# Designing a minibinder against an ImmA/IrrE family metallo-endopeptidase

A site that mixes charged and hydrophobic groups poses a chemical problem: a binder must cover the nonpolar surface without stranding polar groups away from water. The site here belonged to an ImmA/IrrE family metallo-endopeptidase from unclassified Quinella, and the sequence may represent one domain. Nothing was made or tested in a laboratory, so all structures and binding effects are predictions.

Target: MSRNIEMLANKVLQAEKISKPPINAERIAEFHFALDIEWTNFKNNDAAAQLSVSDKKIYMNESRADKFRANCGLKNFTIAHEIGHWVLHRNLVGQHSPKIEREAEKFATYLLMPEQFVRDEFAKFNSDALSDYFPVDRKVSSLAETFCVSYTAMRIRLSQWELKLIYVDKDGKVYRSKEEFLEQSGQIRLF

Starting binder: MFFFDDDDDDDDARYEAQFRNFKKRFPDLFDDDDEDSYYSAYFYFFIYLFFGEDAFLSFYRRR

Computed backbone of the complex, before any changes:
């Protein structure tokens, strides 16, 4: 499942000749998929955005506009999530399940934080002579800014099974290596 | 409960567990059976996961 979703996201990036972060989901929606972004008042003020397959539009809730303007990572992820529904779930409009939402979330993650882009940017810390003095949290923050995503989204991405560039414990504490994580988290003893 | 050498299936299982816990903590988001309410509830869960509890609460409290 995840490999197929990742392949679909990569095809979009390749078709648009996008080779470096940040990735702008709004431009992809409009120029690659011909999905209009329209700000409007929702009947249900709790909703933040909604894809309309019939209208070929992503509706953004105008009553939430201040949150989206204050947080470009939130807007970017929200739009990428709706693109995920367009790519994966056009025949499932109106259906909601944890599985459907998880698939759209995976698409957004792969679109905004592609594996090779993340590896390339993370590798830049290895070439810096002072990189050993950088706390791993600063590396995560720097990448989040580069990719225009939240700190939490980048932390999740960097710790995913495909990447394993950082390690995160149950409290959200970040570790730079498998050995450090296992020793300090108490999961196993190191030699 | 946090696994060190996880894979795609472990990641999905963790997501499902987080969703169940979220639903227990914020059951009012799931009171209505209409599709718009479920759409909003999943969006709140997405914010909770990827932007953190403080960001989520800023949306949730404006309900």
């Amino acid at each position: 499942m995840s490999r197929n979703i990742e392949m679909l996201a990569n095809k979009v990036l390749q078709a648009e000749k996008i080779s470096k972060p940040p990735i702008n989901a709004e431009r992809i929606a409009e120029f690659h998929f011909a999905l209009d972004i329209e700000w409007t008042n929702f009947k249900n003020n709790d909703a933040a955005a909604q894809l309309s397959v019939s209208d070929k539009k992503i509706y953004m809730n105008e009553s939430r506009a201040d949150k989206f303007r204050a947080n470009c990572g939130l807007k970017n992820f929200t739009i990428a999530h709706e693109i995920g529904h367009w790519v994966l779930h056009r025949n499932l409009v109106g259906q909601h399940s944890p599985k459907i939402e998880r698939e759209a979330e995976k698409f957004a993650t792969y679109l905004l934080m592609p594996e090779q882009f993340v590896r390339d940017e993370f590798a830049k810390f290895n070439s810096d002579a002072l990189s050993d003095y950088f706390p791993v949290d600063r590396k995560v923050s720097s990448l989040a800014e580069t990719f225009c995503v939240s700190y939490t989204a980048m932390r999740i991405r960097l710790s995913q099974w495909e990447l394993k560039l950082i390690y995160v414990d149950k409290d959200g504490k970040v570790y730079r290596s498998k050995e450090e994580f296992l020793e300090q988290s108490g999961q196993i003893r190191l030699f | 409960m946090f696994f060190f050498d996880d894979d795609d299936d472990d990641d999905d299982a963790r997501y499902e567990a987080q969703f169940r816990n979220f639903k227990k903590r914020f059951p009012d988001l799931f009171d209505d059976d209409d599709e718009d309410s479920y759409y909003s509830a999943y969006f709140y869960f997405f914010i909770y996961l990827f932007f953190g509890e403080d960001a989520f609460l800023s949306f949730y409290r404006r309900r």

The binder had 63 residues and three helices. Each trial was made from, and compared with, the best design so far, called the incumbent. All edits were to the binder.

## Trial 1

The predicted effect of D6A + D36R + F51S + S58Q was negative. Binder Phe51, in helix 2, had rested against target Gly73, Leu74, Phe77 and Ser150, whereas serine only grazed Leu74 and Ser150. Gln58 added a hydrogen bond to target Lys67, but this probably could not offset uncovering a hydrophobic patch. The starting design remained the incumbent.

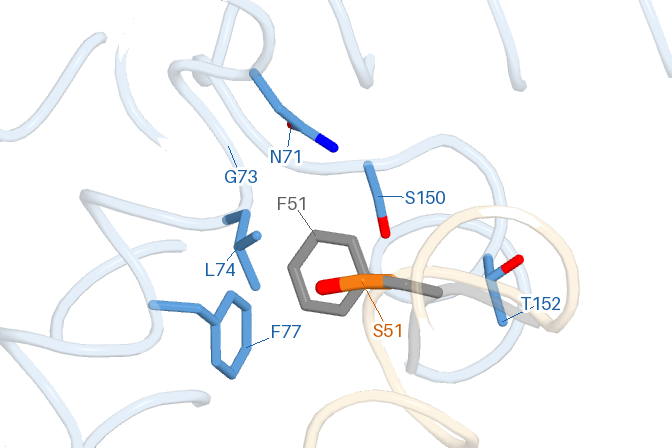
F51S beside target Gly73, Leu74, Phe77 and Ser150, with the old side chain gray, the new one orange and target residues blue. Dashes in these pictures mark polar contacts in a single prediction; the text follows the consensus of the predictions, so the two can differ.

## Trial 2

D8I + S40W + F51H was predicted to bind far more weakly and was discarded. No reliable binding geometry emerged, so only the old contacts offered clues. Binder Asp8 had formed a salt bridge with target Lys106, which isoleucine cannot do. Binder Ser40 had hydrogen-bonded to target Asn44 and the Ala47 backbone, where tryptophan may have been too bulky.

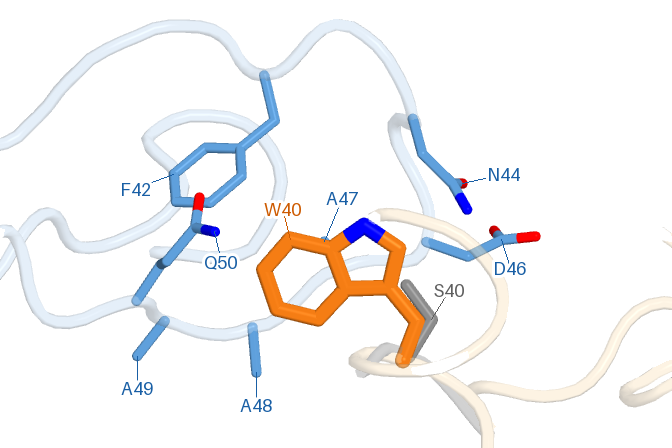
S40W near target Asn44, Asp46 and Ala47.

## Trial 3

For D5A + D36E + Y42D + R62G, the predicted effect was negative, and the incumbent stayed. Binder Tyr42, in helix 2, had lain across target His96, Ser97, Pro98 and Glu101. Aspartate hydrogen-bonded to His96 but left Pro98 and brought a negative charge close to Glu101, a plausible source of repulsion.

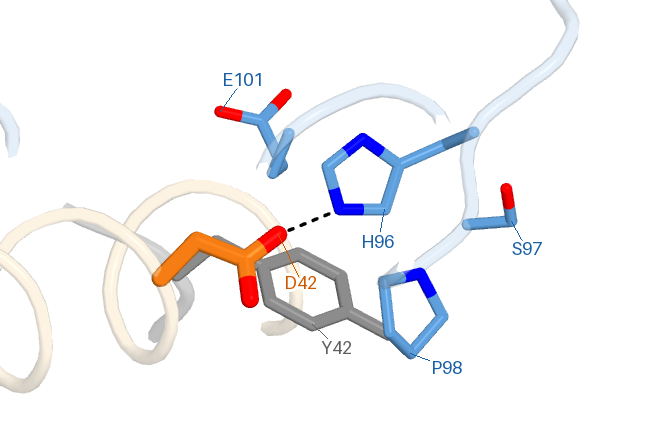
Y42D with target His96, Ser97, Pro98 and Glu101.

## Trial 4

D11N + I47E + F50L had a strongly negative predicted effect and was rejected. Its placement was too uncertain to yield new contacts. Binder Ile47 had touched target Leu74, an unpromising neighbor for a carboxylate, and Phe50 had covered target Glu105, Ala153 and Ile156. Asparagine also removed the charge that had paired binder Asp11 with target Arg102.

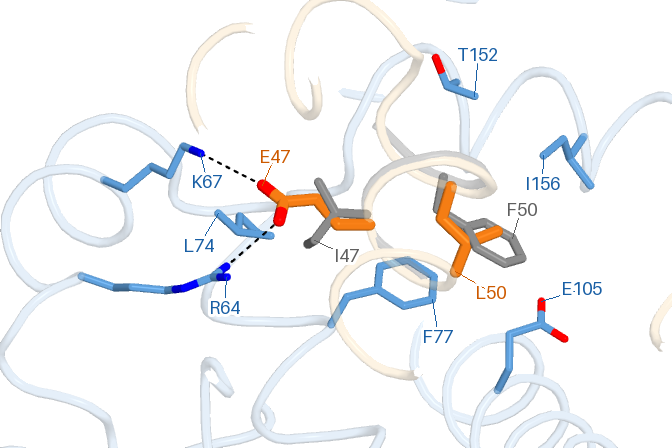
F50L and I47E near target Leu74, Phe77, Glu105 and Ile156.

## Trial 5

With D8L + D12W + S58W + R62Y, the design was predicted to bind much more weakly, and the incumbent held. The model could not place this variant dependably. Binder Asp8 and Asp12, in helix 1, had both paired with target Lys106, and Asp12 also with Arg102. Neutral replacements may have left that basic patch without partners.

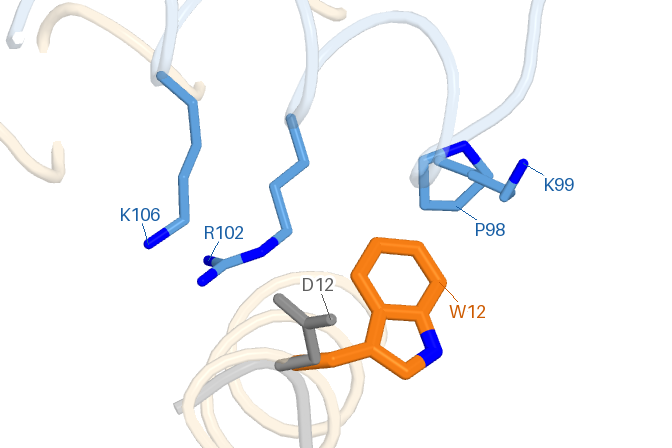
D12W near target Arg102 and Lys106.

## Trial 6

D6W + D8E + F59W was predicted to bind more tightly and became the incumbent. Binder Asp6, in the N-terminal loop, had hardly met the target. Tryptophan lay against target Trp161, Lys164, Tyr167 and Lys178 and hydrogen-bonded to the Ser159 backbone, while its own backbone bonded to Lys164. Binder Glu8 preserved the salt bridge to target Lys106.

In helix 3, binder Trp59 kept phenylalanine's contacts with target Arg64, Lys67 and Leu74 and also reached Ala48 and Phe68. Broad indole rings suit both aromatic neighbors and the aliphatic stems of lysine and arginine. That probably helped, although no edit was tested alone.

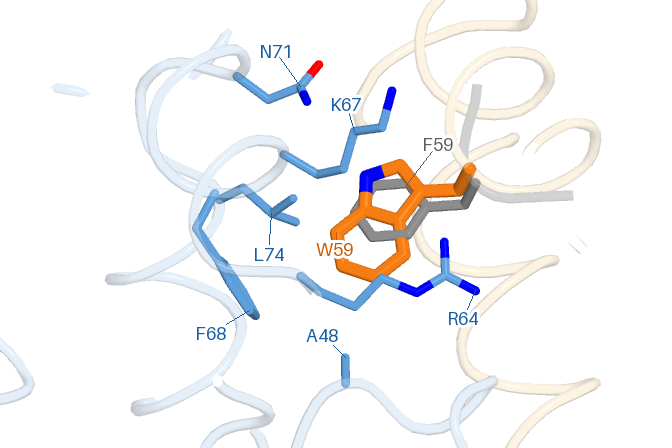
F59W among target Ala48, Arg64, Lys67, Phe68 and Leu74.

## Trial 7

The predicted effect of E8S + E35M + Y39F + Y42A was strongly negative, so none was kept. Binder Ser8 lost glutamate's bonds to target Ser2 and Lys106, and Ala42 no longer reached target Ser97 or Pro98. The unedited Trp6 also slipped off target Trp161, suggesting that the loop depended on nearby residues for support.

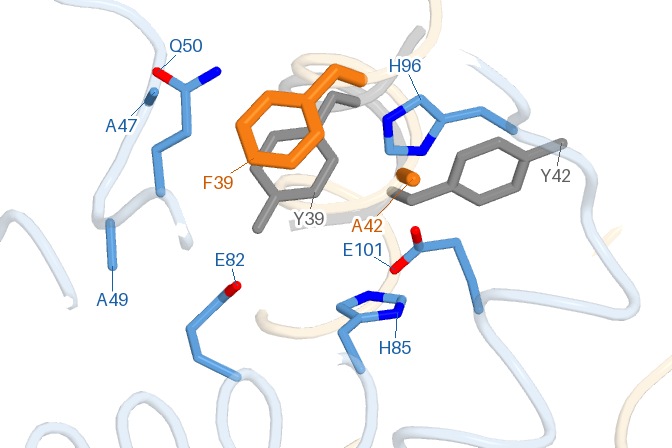
Y39F and Y42A near target Ala47, Gln50, His96 and Glu101.

## Trial 8

D11G + Y39L + R63K was predicted to bind more weakly and was dropped. Binder Asp11 had hydrogen-bonded to the backbone of target Trp161. Glycine could not replace that side chain, and binder Trp6 again lost its hold on Trp161. Binder Leu39 still touched target His96, but Lys63 did not maintain arginine's salt bridge with target Asp46.

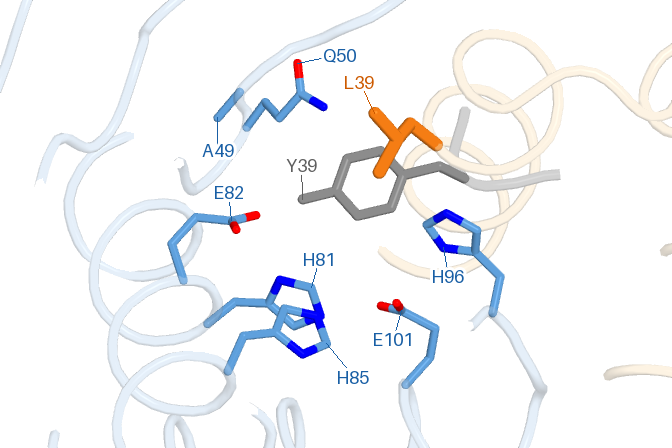
Y39L near target Gln50, Glu82 and His96.

## Trial 9

For E8Y + D11E + Y39Q, the predicted effect was negative, leaving the incumbent in place. Binder Tyr8 made no lasting target contact, forfeiting the salt bridge to Lys106. Binder Glu11 lost aspartate's bond to target Trp161 yet stayed near the like-charged Glu162, so length may have mattered as well as charge. Binder Gln39 retained contact with target His96.

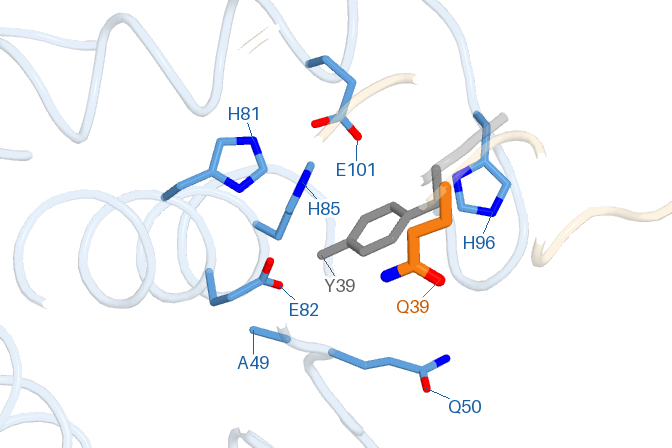
Y39Q near target Gln50, Glu82 and His96.

## Trial 10

W6Y + F51Y + S58Y + W59R was predicted to bind far more weakly and was set aside. Binder Tyr6 kept tryptophan's hydrogen bonds but fell short of target Tyr167 and Lys178. Tyr51 gained bonds to the target backbone while losing Phe77, and Tyr58 gave up serine's bonds to target Lys67. Binder Arg59 exchanged broad packing for a positive charge beside target Arg64 and Lys67, probably a costly trade.

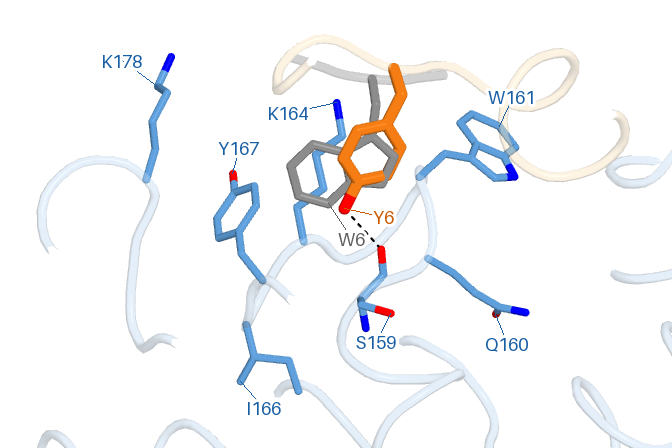
W6Y with target Ser159, Trp161, Lys164, Tyr167 and Lys178.

## Trial 11

The predicted effect of F4G + Y15F + L49F was roughly neutral, and the incumbent was retained. Binder Phe15 lost tyrosine's hydrogen bond to target Glu105 but still lay against it and Arg102. Phe49 met target Ile156 as leucine had, while Gly4 gave up packing with target Lys178 and Leu182. These positions seemed tolerant, unless gains and losses canceled.

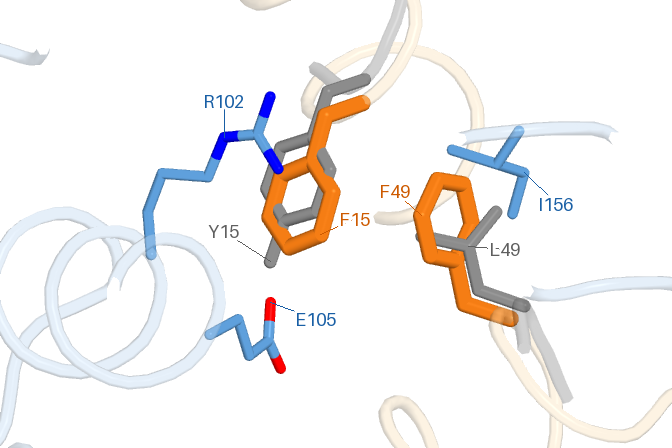
Y15F and L49F with target Arg102, Glu105 and Ile156.

## Trial 12

Y44Q + F51E + R62A gave a negative predicted effect and was not adopted. Binder Glu51 hydrogen-bonded to target Asn71 and still touched Leu74, but abandoned Gly73, Phe77 and Ser150. A carboxylate was likely a poor match for this largely nonpolar surface. Binder Gln44 lost tyrosine's bond to target Arg64, and Ala62 lost arginine's salt bridge with target Asp66.

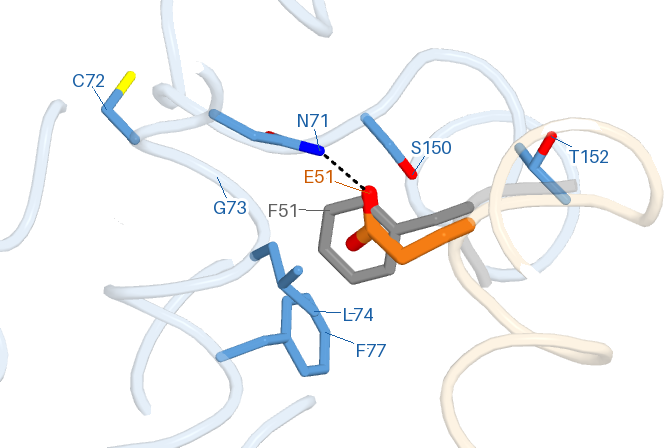
F51E near target Asn71, Gly73, Leu74, Phe77 and Ser150.

## Trial 13

With D7E + D11N + D36E + F46T, the design was predicted to bind much more weakly, and the edits were discarded. Binder Glu7 gained a salt bridge to target Lys164, but Asn11 lost aspartate's bond to target Trp161, and binder Trp6 came away from that residue too. In helix 2, Thr46 kept phenylalanine's contact with target Phe77 but not with Glu105. Disruption in separate regions may have added up.

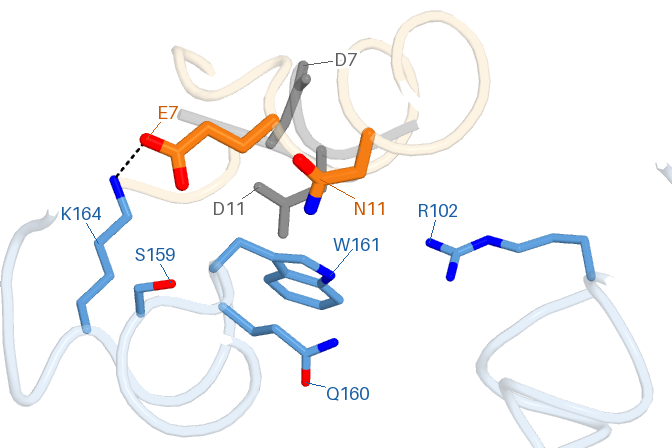
D11N and D7E near target Arg102, Trp161 and Lys164.

## Trial 14

The predicted effect of D36E + Y38L + Y42I + R62G was positive, making this the new incumbent. Binder Ile42 kept tyrosine's packing with target Pro98 and Glu101, and Leu38 brushed the same stretch, which Tyr38 had not steadily reached. The unedited Glu35 gained a hydrogen bond to the backbone of target His96. Smaller nonpolar side chains may have let helix 2 settle better.

Binder Glu36 and Gly62 lost their predecessors' bonds to target Asn44 and Asp66, respectively, so the contacts explained the gain only partly. Both edits had also appeared in trial 3, suggesting that their companions or the background design made the difference.

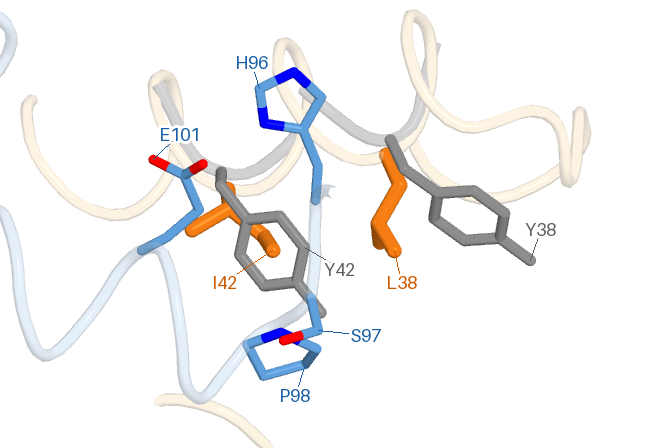
Y42I and Y38L beside target His96, Ser97, Pro98 and Glu101.

## Trial 15

F4R + Y15W + W59D + R63K was predicted to bind far more weakly and was rejected. Binder Asp59 formed salt bridges with target Arg64 and Lys67 but lost tryptophan's packing with Ala48, Phe68 and Leu74. Charge pairing apparently could not replace that coverage. Binder Arg4 also left the target surface around Leu182 and Ile188, whereas Trp15 broadened its contacts and Lys63 kept the salt bridge to target Asp46.

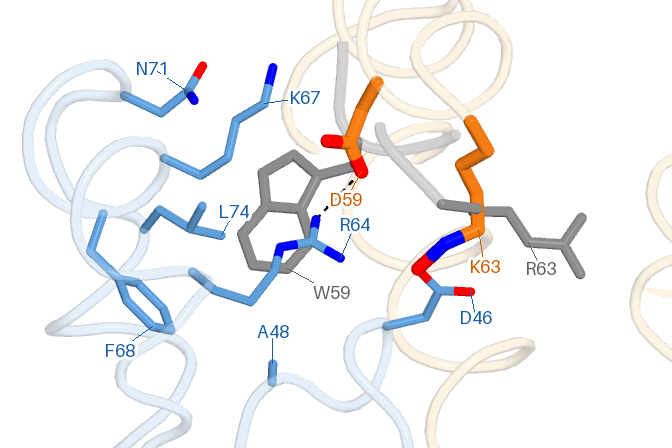
W59D and R63K near target Asp46, Arg64, Lys67, Phe68 and Leu74.

## Trial 16

For F4A + W6F + Y39F + G62E, the predicted effect was negative, and the incumbent stood. Binder Phe6 lacked the indole NH and lost the bond to target Ser159, along with packing against Tyr167 and Lys178. In this incumbent, binder Tyr39 had hydrogen-bonded to target Glu82 and the Ala49 backbone, and both bonds disappeared with its hydroxyl. Ala4 shed phenylalanine's packing. A new salt bridge from binder Glu62 to target Lys67 apparently did not compensate.

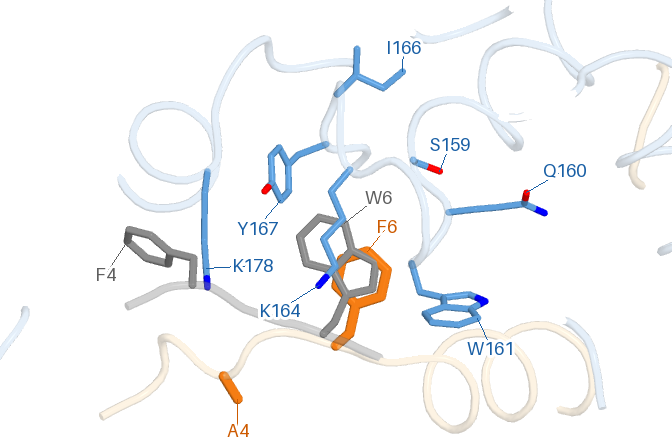
W6F and F4A near target Ser159, Trp161, Lys164, Tyr167 and Lys178.

## The best design

The design from trial 14 was the best overall and was predicted to bind far more tightly than the start. It carried D6W + D8E + D36E + Y38L + Y42I + F59W + R62G, and its modelled interface was assigned high confidence.

Final binder: MFFFDWDEDDDDARYEAQFRNFKKRFPDLFDDDDEESLYSAIFYFFIYLFFGEDAFLSWYRGR

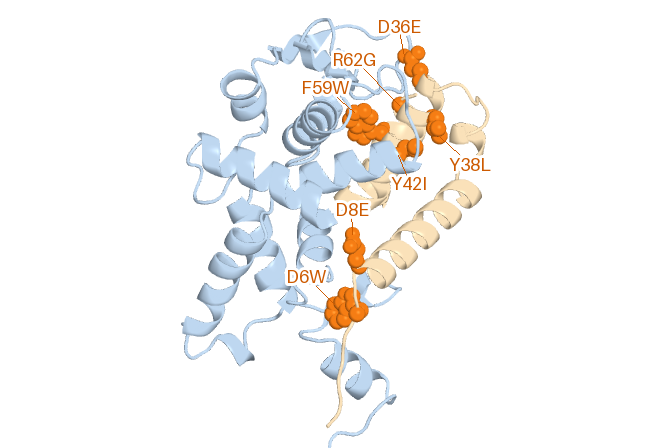
The final complex, with the target pale blue, the binder pale orange and side chains that differ from the start as orange spheres.

## What the predictions favored

Because edits came in groups, these preferences were inferences. The predictions favored tryptophan at binder position 6, against target Trp161, Lys164 and Tyr167, and at 59, against target Phe68 and Leu74. In helix 1, they favored acids at 8 and 12 facing target Lys106 and Arg102, with aspartate at 11 bonding to the backbone of target Trp161.

Along binder helix 2, they favored nonpolar residues at 46, 47, 50 and 51 over the target surface around Leu74, Phe77, Glu105 and Ile156. Tyrosine at 39 supplied a hydroxyl for target Glu82, small polar Ser40 suited target Asn44, and isoleucine at 42 covered target Pro98. Binder positions 15 and 49 appeared more permissive, and Arg62 was dispensable.

The changes to avoid were stripping the helix 1 acids, placing an acid beside target Glu101, putting polar groups at binder position 51, and trading the ring at 59 for a charge of either sign.